Antibody mutations at the interface with a fungal DRBM domain protein

The target is a DRBM domain-containing protein from Agaricomycetes.

Target sequence: MDSNHYRMQLNNYLQSRRELELDWRMSHEGPNHAPIWTAKAYIGEREYGAGRGTSQGAAKEAAAKVVLDNLKKNP

Starting antibody Fv, with heavy (HC) and light (LC) chains each numbered sequentially: VH: QVQLQQPGAELVKPGASVKLSCKASGYTFTFYAMNWVKQRPGQGLEWIGNIKPRKGDTNYNERFKSKATLTVDTSSSTAYMQLSSLTSDDSAVYYCARTSTAKGPFAYWGQGTLVTVSA VL: EIVMTQAAPSVPVTPGESVSISCRSSKSLIDLLGINELYWFLQRPGQSPQLLIYRASYRASGVPDRFSGSGSGTAFTLRISRVEAEDVGVYYCLQGVTGQPTFGAGTKLELK

Here is the predicted structure of the unmutated complex.
Amino acid sequence: MDSNHYRMQLNNYLQSRRELELDWRMSHEGPNHAPIWTAKAYIGEREYGAGRGTSQGAAKEAAAKVVLDNLKKNP
Amino acid sequence: QVQLQQPGAELVKPGASVKLSCKASGYTFTFYAMNWVKQRPGQGLEWIGNIKPRKGDTNYNERFKSKATLTVDTSSSTAYMQLSSLTSDDSAVYYCARTSTAKGPFAYWGQGTLVTVSA
Amino acid sequence: EIVMTQAAPSVPVTPGESVSISCRSSKSLIDLLGINELYWFLQRPGQSPQLLIYRASYRASGVPDRFSGSGSGTAFTLRISRVEAEDVGVYYCLQGVTGQPTFGAGTKLELK
């Protein structure tokens, strides 16, 4: 797999699980010219991952990696 | 605890429509998709489709696209399936089943509604 | 479409015996995460189906440990050790690896 494609991998997985709904919740902090973004990913009632980055895309990529790891675990 | 309540039976005439209900309790209705499954005697289980209650997005089995219409009423935590232009082939038990992230698309089942299409 | 095949339509059994039920798929059920999206359900007479096994080998809540699932890819087995009278019913496998789930035709477990 190519690096920095965790969102694509997650989207591809969700194509096989089309009944699941991914809900992104975005926030940011820090100076206006250099904000730090936080992305939180929810599936159902649970937060399956969170990530931070200097852009919304980078935060979502970091969060998607955590989501993929947690989807492999059995609750 | 998750519960999916369905009426036991519906008697309907050929050519009519019927709207089947599935009332959910024990969880937040908008968080999980609801599936519908058909069972005729001797044919086993067939997936009809599902609906995501938050936005109303649907995904249908192509075989049922012209037969079934899935809707929700989030204020009453109820999923609906309308079956149109009923024929004897539509006589079956119809189940609703809720998805789970880890336990798959049919983790929890209603008791089923027996639909009988008779003149 | 992934075709799910349960070769045996019925399996006779005596209480206390162990039995295995087979399920094969026309394509691999391993998803992008390396997980087998294969599920087993029991439908007892007059009841709705209930989930027994998810992800090929994990028991759902409340399912006795005499039920076990195994297999990977395209070939799967449900094993029931020390069969009890309440285990009578129809066992279905299901694939969840595509956005279009498909069931096997079922295998009826019946007492001799």
């Amino acid at each position: 797999m190519d690096s920095n494609h965790y969102r694509m991998q997650l989207n591809n997985y969700l194509q096989s699980r089309r009944e699941l709904e991914l809900d992104w919740r975005m926030s940011h902090e820090g100076p206006n010219h250099a904000p730090i973004w936080t992305a939180k990913a929810y599936i159902g009632e649970r937060e399956y991952g969170a990530g931070r980055g200097t852009s919304q895309g980078a935060a979502k990529e970091a969060a998607a990696k955590v989501v993929l790891d947690n989807l492999k675990k059995n609750p | 605890q998750v519960q999916l309540q369905q009426p036991g039976a519906e008697l309907v005439k050929p050519g009519a429509s019927v709207k089947l209900s599935c009332k959910a309790s024990g969880y937040t209705f908008t968080f999980y998709a609801m599936n519908w499954v058909k069972q005729r005697p001797g044919q086993g289980l067939e997936w009809i489709g599902n609906i995501k209650p938050r936005k109303g997005d649907t995904n249908y089995n192509e075989r049922f696209k012209s037969k079934a219409t899935l809707t929700v009423d989030t204020s009453s935590s109820t999923a609906y399936m309308q079956l149109s232009s009923l024929t004897s082939d539509d006589s079956a038990v119809y189940y609703c089943a809720r998805t789970s992230t880890a336990k798959g698309p049919f983790a929890y089942w209603g008791q089923g509604t027996l639909v009988t299409v008779s003149a | 479409e992934i075709v799910m095949t349960q070769a045996a339509p019925s399996v006779p059994v005596t209480p206390g015996e162990s039995v295995s039920i087979s399920c094969r798929s026309s394509k691999s059920l391993i998803d992008l995460l390396g997980i087998n999206e294969l599920y087993w359900f029991l439908q007892r007479p007059g009841q709705s189906p209930q989930l027994l096994i998810y992800r090929a080998s994990y028991r759902a809540s409340g399912v006795p440990d005499r039920f076990s699932g195994s297999g990977s890819g395209t070939a799967f087995t449900l094993r029931i050790s020390r069969v009890e009278a309440e285990d009578v019913g129809v066992y279905y496998c299901l694939q969840g690896v595509t956005g279009q789930p498909t069931f096997g035709a079922g295998t009826k477990l019946e007492l001799k």

All structures and changes in binding described here come from computational prediction, and none has been measured experimentally.

The first design combines HC T99K and LC E37V. HC Thr99, in CDR-H3, rests against target Glu19, while LC Glu37 grazes target Tyr13 and Arg17. Predicted affinity falls sharply. The lysine hydrogen-bonds to the Glu19 backbone, but HC Ala33 loses contact with that residue and HC Thr101 loses its bond to target Arg17. The longer side chain may displace its neighbors, though either mutation could be responsible.

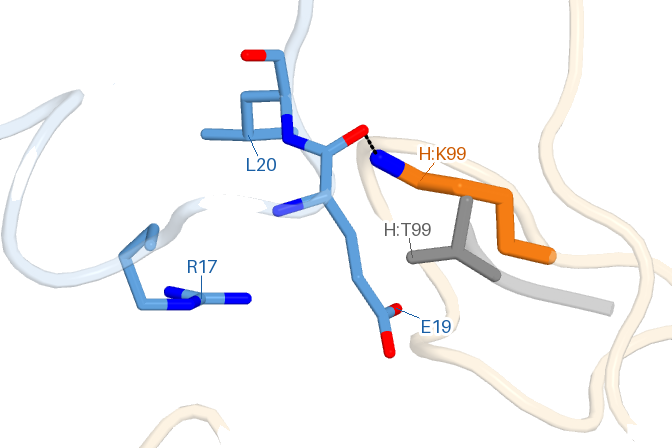
HC T99K near target Arg17, Glu19 and Leu20, with the old side chain gray, the new one orange and target residues blue. The close-ups each come from a single predicted structure, whose polar contacts are dashed; some don't hold up in repeat predictions, and the text doesn't count them.

The next design pairs HC T99K with LC V97Y, replacing a CDR-L3 valine that brushes target Ser16. It scores far below the starting antibody, which remains the current lead. No reliable pose emerges, but the lysine shared by both designs is a plausible suspect.

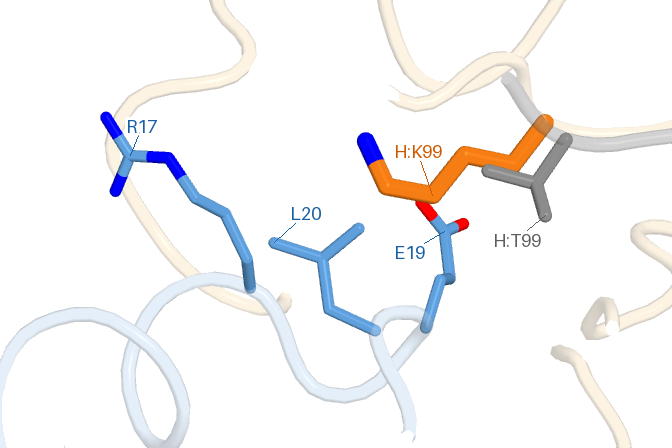
HC T99K with target Arg17, Glu19 and Leu20.

HC S100L changes a CDR-H3 serine whose backbone hydrogen-bonds to target Arg17. Predicted binding is reduced. Leucine finds no stable partner, and neighboring HC Thr101 lets go of target Arg17, Leu20 and Tyr48, while HC Ala102 takes up a bond to Arg17. This suggests that the small serine supports the loop's shape.

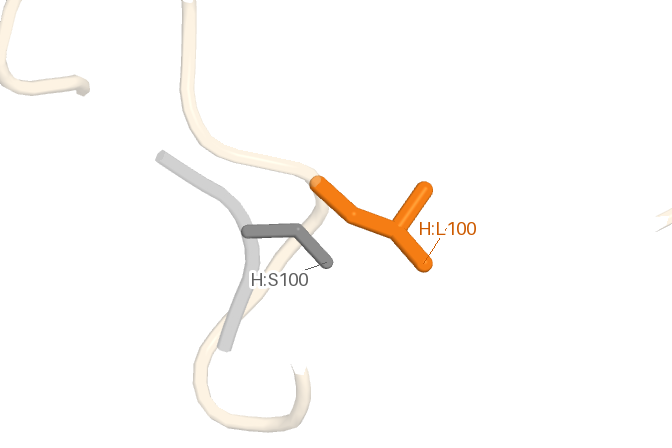
HC S100L, with no target residue near enough to draw.

LC L33Y alters a CDR-L1 leucine nestled against the target's helical residues Tyr13, Leu71 and Lys72. Predicted binding is much weaker. Tyrosine touches target Leu68 in place of Leu71, and LC Arg55 and Tyr58 lose their hydrogen bonds to target Asn74. The ring is probably too bulky to sit where leucine does.

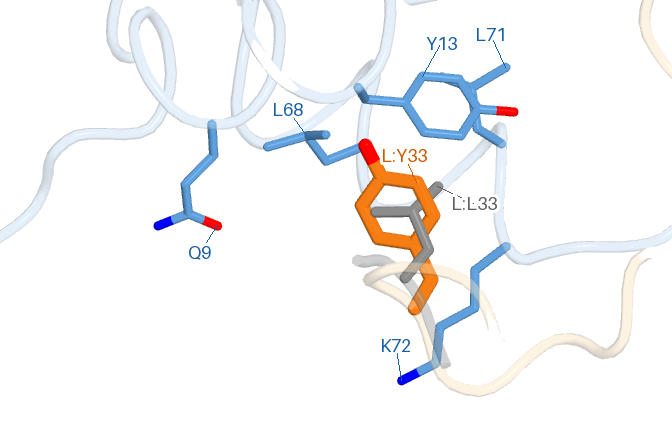
LC L33Y among target Tyr13, Leu68, Leu71 and Lys72.

HC N59D replaces a CDR-H2 asparagine that only just reaches target Arg18. Predicted affinity rises, and this design becomes the current lead. Aspartate forms a salt bridge with Arg18. Adding a complementary charge with almost no change in size apparently outweighs the loss of light-chain contacts with target Lys72 and Lys73.

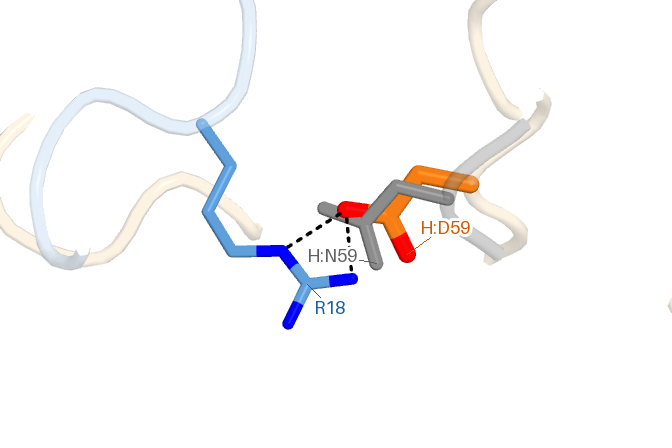
HC N59D beside target Arg18.

On this background, HC A33Y is combined with LC I35L. The CDR-H1 alanine lies against target Glu19, and the CDR-L1 isoleucine skims target Leu71 and Lys72. The predicted effect is strongly negative. The complex cannot be modelled with confidence, so crowding by the tyrosine is only a possibility.

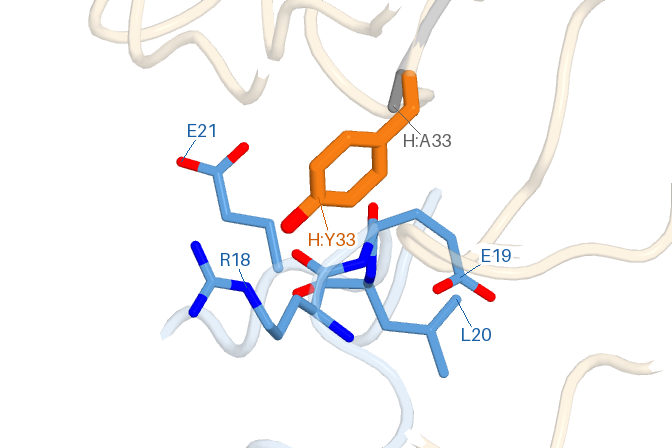
HC A33Y overlaid on the current lead's pose, near target Arg18, Glu19, Leu20 and Glu21.

HC A33R changes the same alanine, alongside LC T98L at a threonine lightly touching target Gln15, Ser16 and Arg18. This design scores far below the current lead. Arginine contacts target Glu19 without forming a salt bridge, while HC Lys52 loses its hold on target Arg18 and Glu19, and HC Ser100 its bond to Arg17. Both designs suggest little room at HC position 33, although neither isolates it.

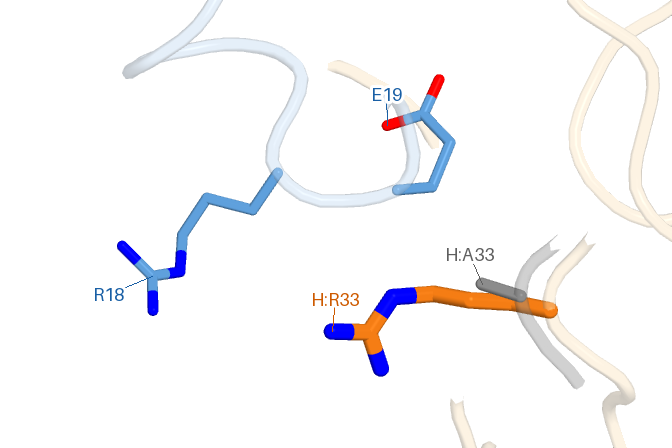
HC A33R beside target Arg18 and Glu19.

Next come HC F31K and LC G99S. The CDR-H1 phenylalanine leans on target Gly44 and Glu45, and the CDR-L3 glycine shares a backbone hydrogen bond with target Ser16. Predicted binding is improved, and both mutations join the current lead. Those contacts persist, serine adds a hydrogen bond and packing with target Arg18, and HC Thr28 now bonds to target Glu45. These gains may offset placing lysine near the positive target Arg25, but the credit cannot be divided between the mutations.

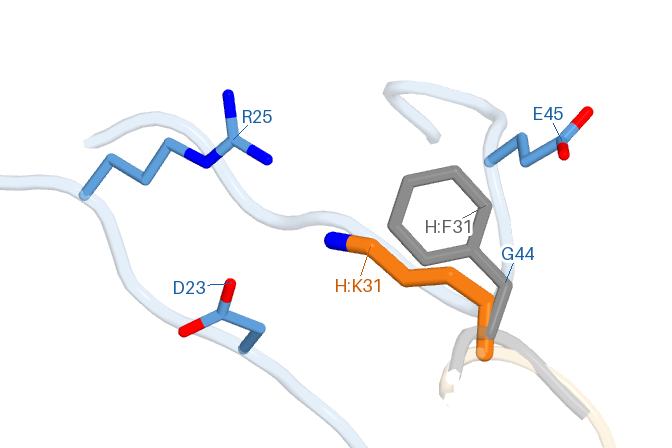
HC F31K near target Asp23, Arg25, Gly44 and Glu45.

HC K31D reverses that lysine's charge, while HC S100I replaces the serine bonded to target Arg17. Predicted affinity falls steeply. Aspartate keeps only target Gly44, HC Thr28 releases target Glu45, and isoleucine makes no lasting contact. Repulsion from Glu45 may contribute, and the shift of the Arg17 bond to HC Ala102 echoes S100L, again suggesting a rearranged loop.

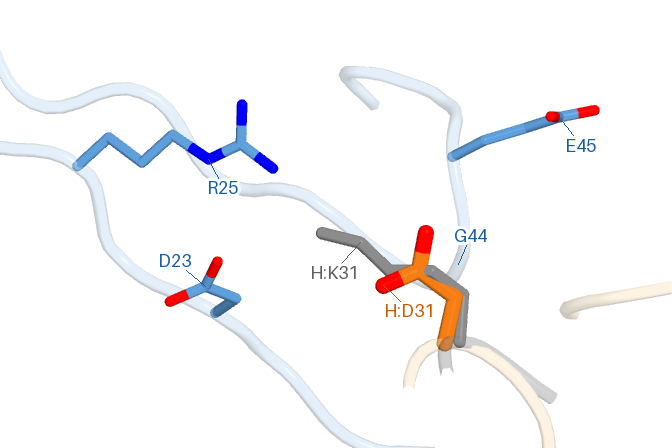
HC K31D near target Asp23, Arg25, Gly44 and Glu45.

LC Y54L and LC Y58G remove two rings near the target's C-terminal end. Framework Tyr54 grazes target Asn74 and Pro75, whereas Tyr58, in CDR-L2, packs against Asn74 and hydrogen-bonds to it. Predicted binding is essentially unchanged, so neither is kept. Leucine settles against Pro75, glycine makes no steady contact, and LC Arg55 gains a bond to the target Lys73 backbone. Either gains balance losses or Tyr58 contributes little.

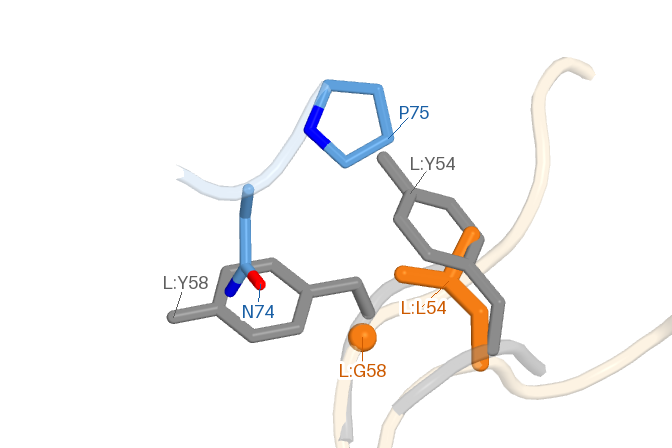
LC Y54L and Y58G with target Asn74 and Pro75.

LC Y58H alone changes the tyrosine bonded to target Asn74. The design scores about level with the current lead and is not carried forward. Histidine preserves both the packing and the hydrogen bond, so a smaller polar ring seems to serve equally well.

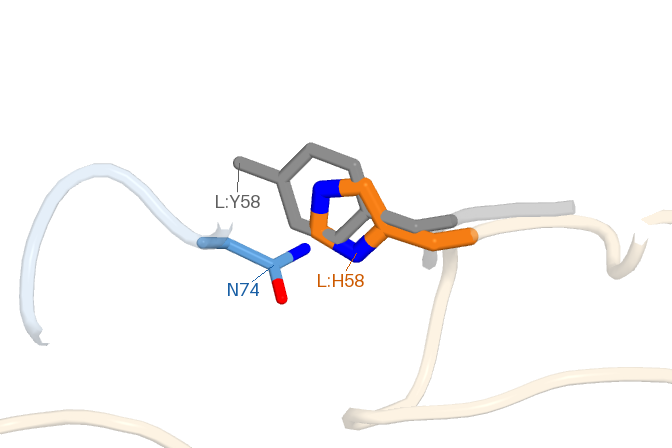
LC Y58H beside target Asn74.

HC R54Y replaces a CDR-H2 arginine salt-bridged to target Glu21, and LC V97S replaces the valine at the edge of target Ser16. Predicted affinity holds roughly steady, and the current lead stays. Both new residues make only glancing contact, while LC Ser99 trades its bond to the target Arg18 side chain for bonds to the nearby backbone. The salt bridge appears dispensable, unless these other changes compensate.

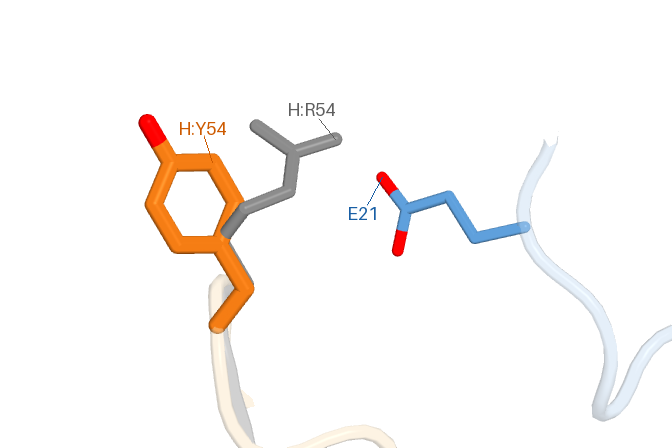
HC R54Y beside target Glu21.

Another design joins HC Y32N and HC K52P. Tyr32 lies against target Gly44 and Glu45 and bonds to the Glu45 backbone. Lys52 bonds to the target Arg18 backbone and runs along Glu19 and Glu21. Predicted binding is far weaker. Asparagine hardly reaches the tyrosine's partners, and proline retains only Glu21. Both replacements probably lack the necessary reach, and proline cannot donate a hydrogen bond, though their separate costs are unknown.

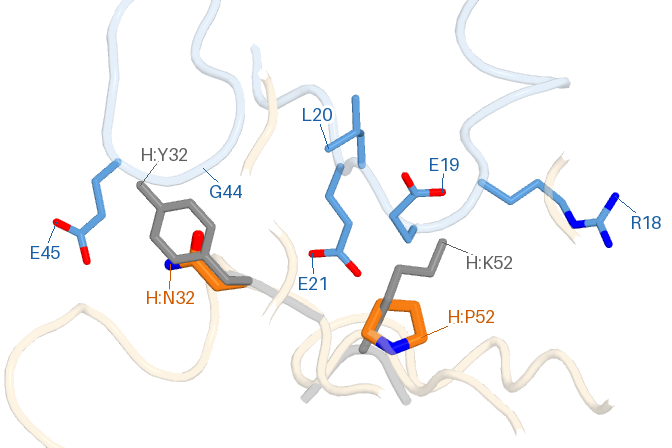
HC K52P and Y32N with target Arg18, Glu19, Glu21, Gly44 and Glu45.

HC K31T changes the lysine against target Gly44 and Glu45, and LC L33D the leucine against target Tyr13, Leu71 and Lys72. The predicted effect is large and negative. There is no dependable pose to inspect. Burying a carboxylate in a hydrophobic patch is a likely cost, even with Lys72 nearby, but the threonine may also matter.

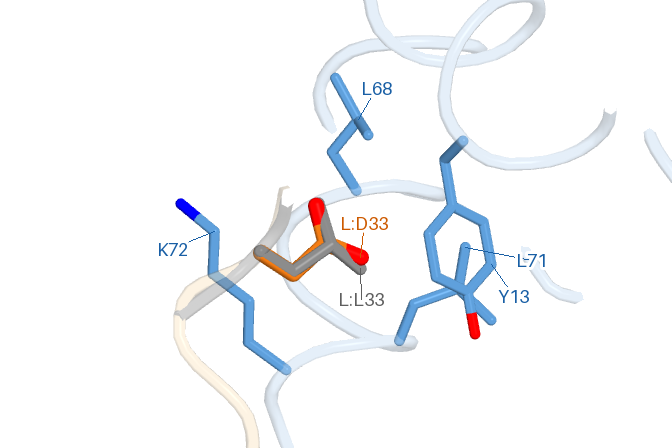
LC L33D overlaid on the current lead's pose, near target Tyr13, Leu68, Leu71 and Lys72.

LC L33Y is now made in the current lead, where the leucine has those same partners. Predicted binding is greatly reduced. Tyrosine contacts target Leu68 and Lys72 but gives up Tyr13 and Leu71. The same outcome on two backgrounds supports a poor fit for the ring.

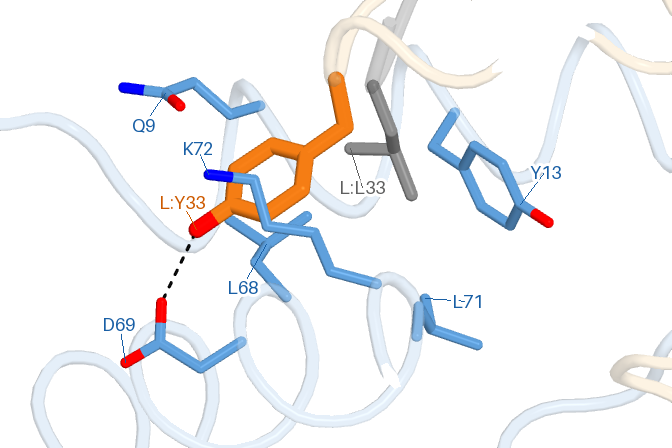
LC L33Y with target Tyr13, Leu68, Leu71 and Lys72.

HC A102T and LC Y54I change a CDR-H3 alanine resting on target Pro75 and the framework tyrosine grazing target Asn74 and Pro75. This design scores above the current lead and replaces it. Threonine only brushes target Tyr48, Leu71 and Pro75, but isoleucine and LC Arg55 now pack against Pro75, and Arg55 bonds to the target Lys73 backbone. A compact aliphatic side chain may suit the proline ring. However, leucine made similar contacts without a net gain when paired with LC Y58G, so neither mutation can take sole credit.

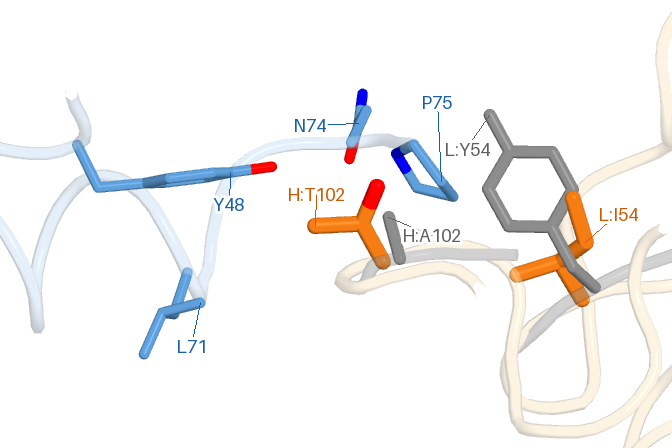
HC A102T and LC Y54I with target Tyr48, Leu71, Asn74 and Pro75.

This last design is the best overall, carrying HC F31K, N59D and A102T with LC Y54I and G99S. Its predicted binding is far stronger than the starting antibody's, and its interface is modelled with confidence.

Final sequence: VH: QVQLQQPGAELVKPGASVKLSCKASGYTFTKYAMNWVKQRPGQGLEWIGNIKPRKGDTDYNERFKSKATLTVDTSSSTAYMQLSSLTSDDSAVYYCARTSTTKGPFAYWGQGTLVTVSA VL: EIVMTQAAPSVPVTPGESVSISCRSSKSLIDLLGINELYWFLQRPGQSPQLLIIRASYRASGVPDRFSGSGSGTAFTLRISRVEAEDVGVYYCLQGVTSQPTFGAGTKLELK

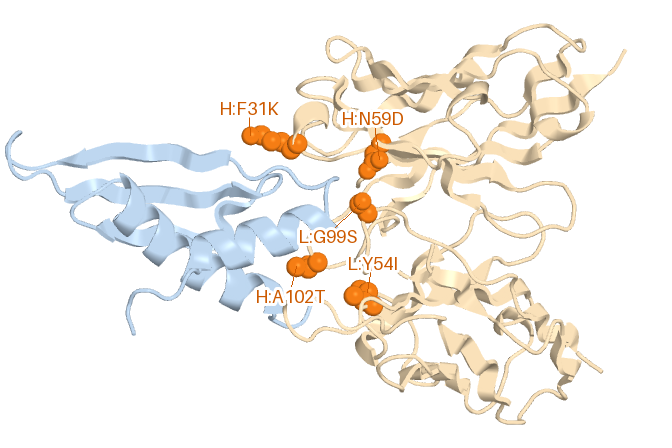
The final complex, with the target pale blue, the antibody pale orange and side chains that differ from the start as orange spheres.

Against this target, the predictions favor a close polar fit around its loop from Arg17 to Glu21. That means aspartate at HC 59 facing target Arg18, a long hydrogen-bond donor at HC 52, and small residues at HC 33, 99 and 100, leaving the backbones of HC Ser100 and Thr101 positioned for target Arg17. Serine at LC 99 and lysine at HC 31 are favored as a pair, with HC Thr28 and Tyr32 holding target Glu45.

They also favor leucine at LC 33 against target Tyr13 and Leu71, and isoleucine at LC 54 together with threonine at HC 102 near target Pro75, where LC Arg55 holds the adjacent backbone. HC 54 and LC 58 appear more tolerant. The predictions argue against tyrosine at LC 33 and bulky hydrophobic residues at HC 100. With less certainty, since these came in pairs, they disfavor an acid at LC 33, large residues at HC 33 or 99 even when their charge complements target Glu19, and shortening HC Tyr32 and Lys52 together.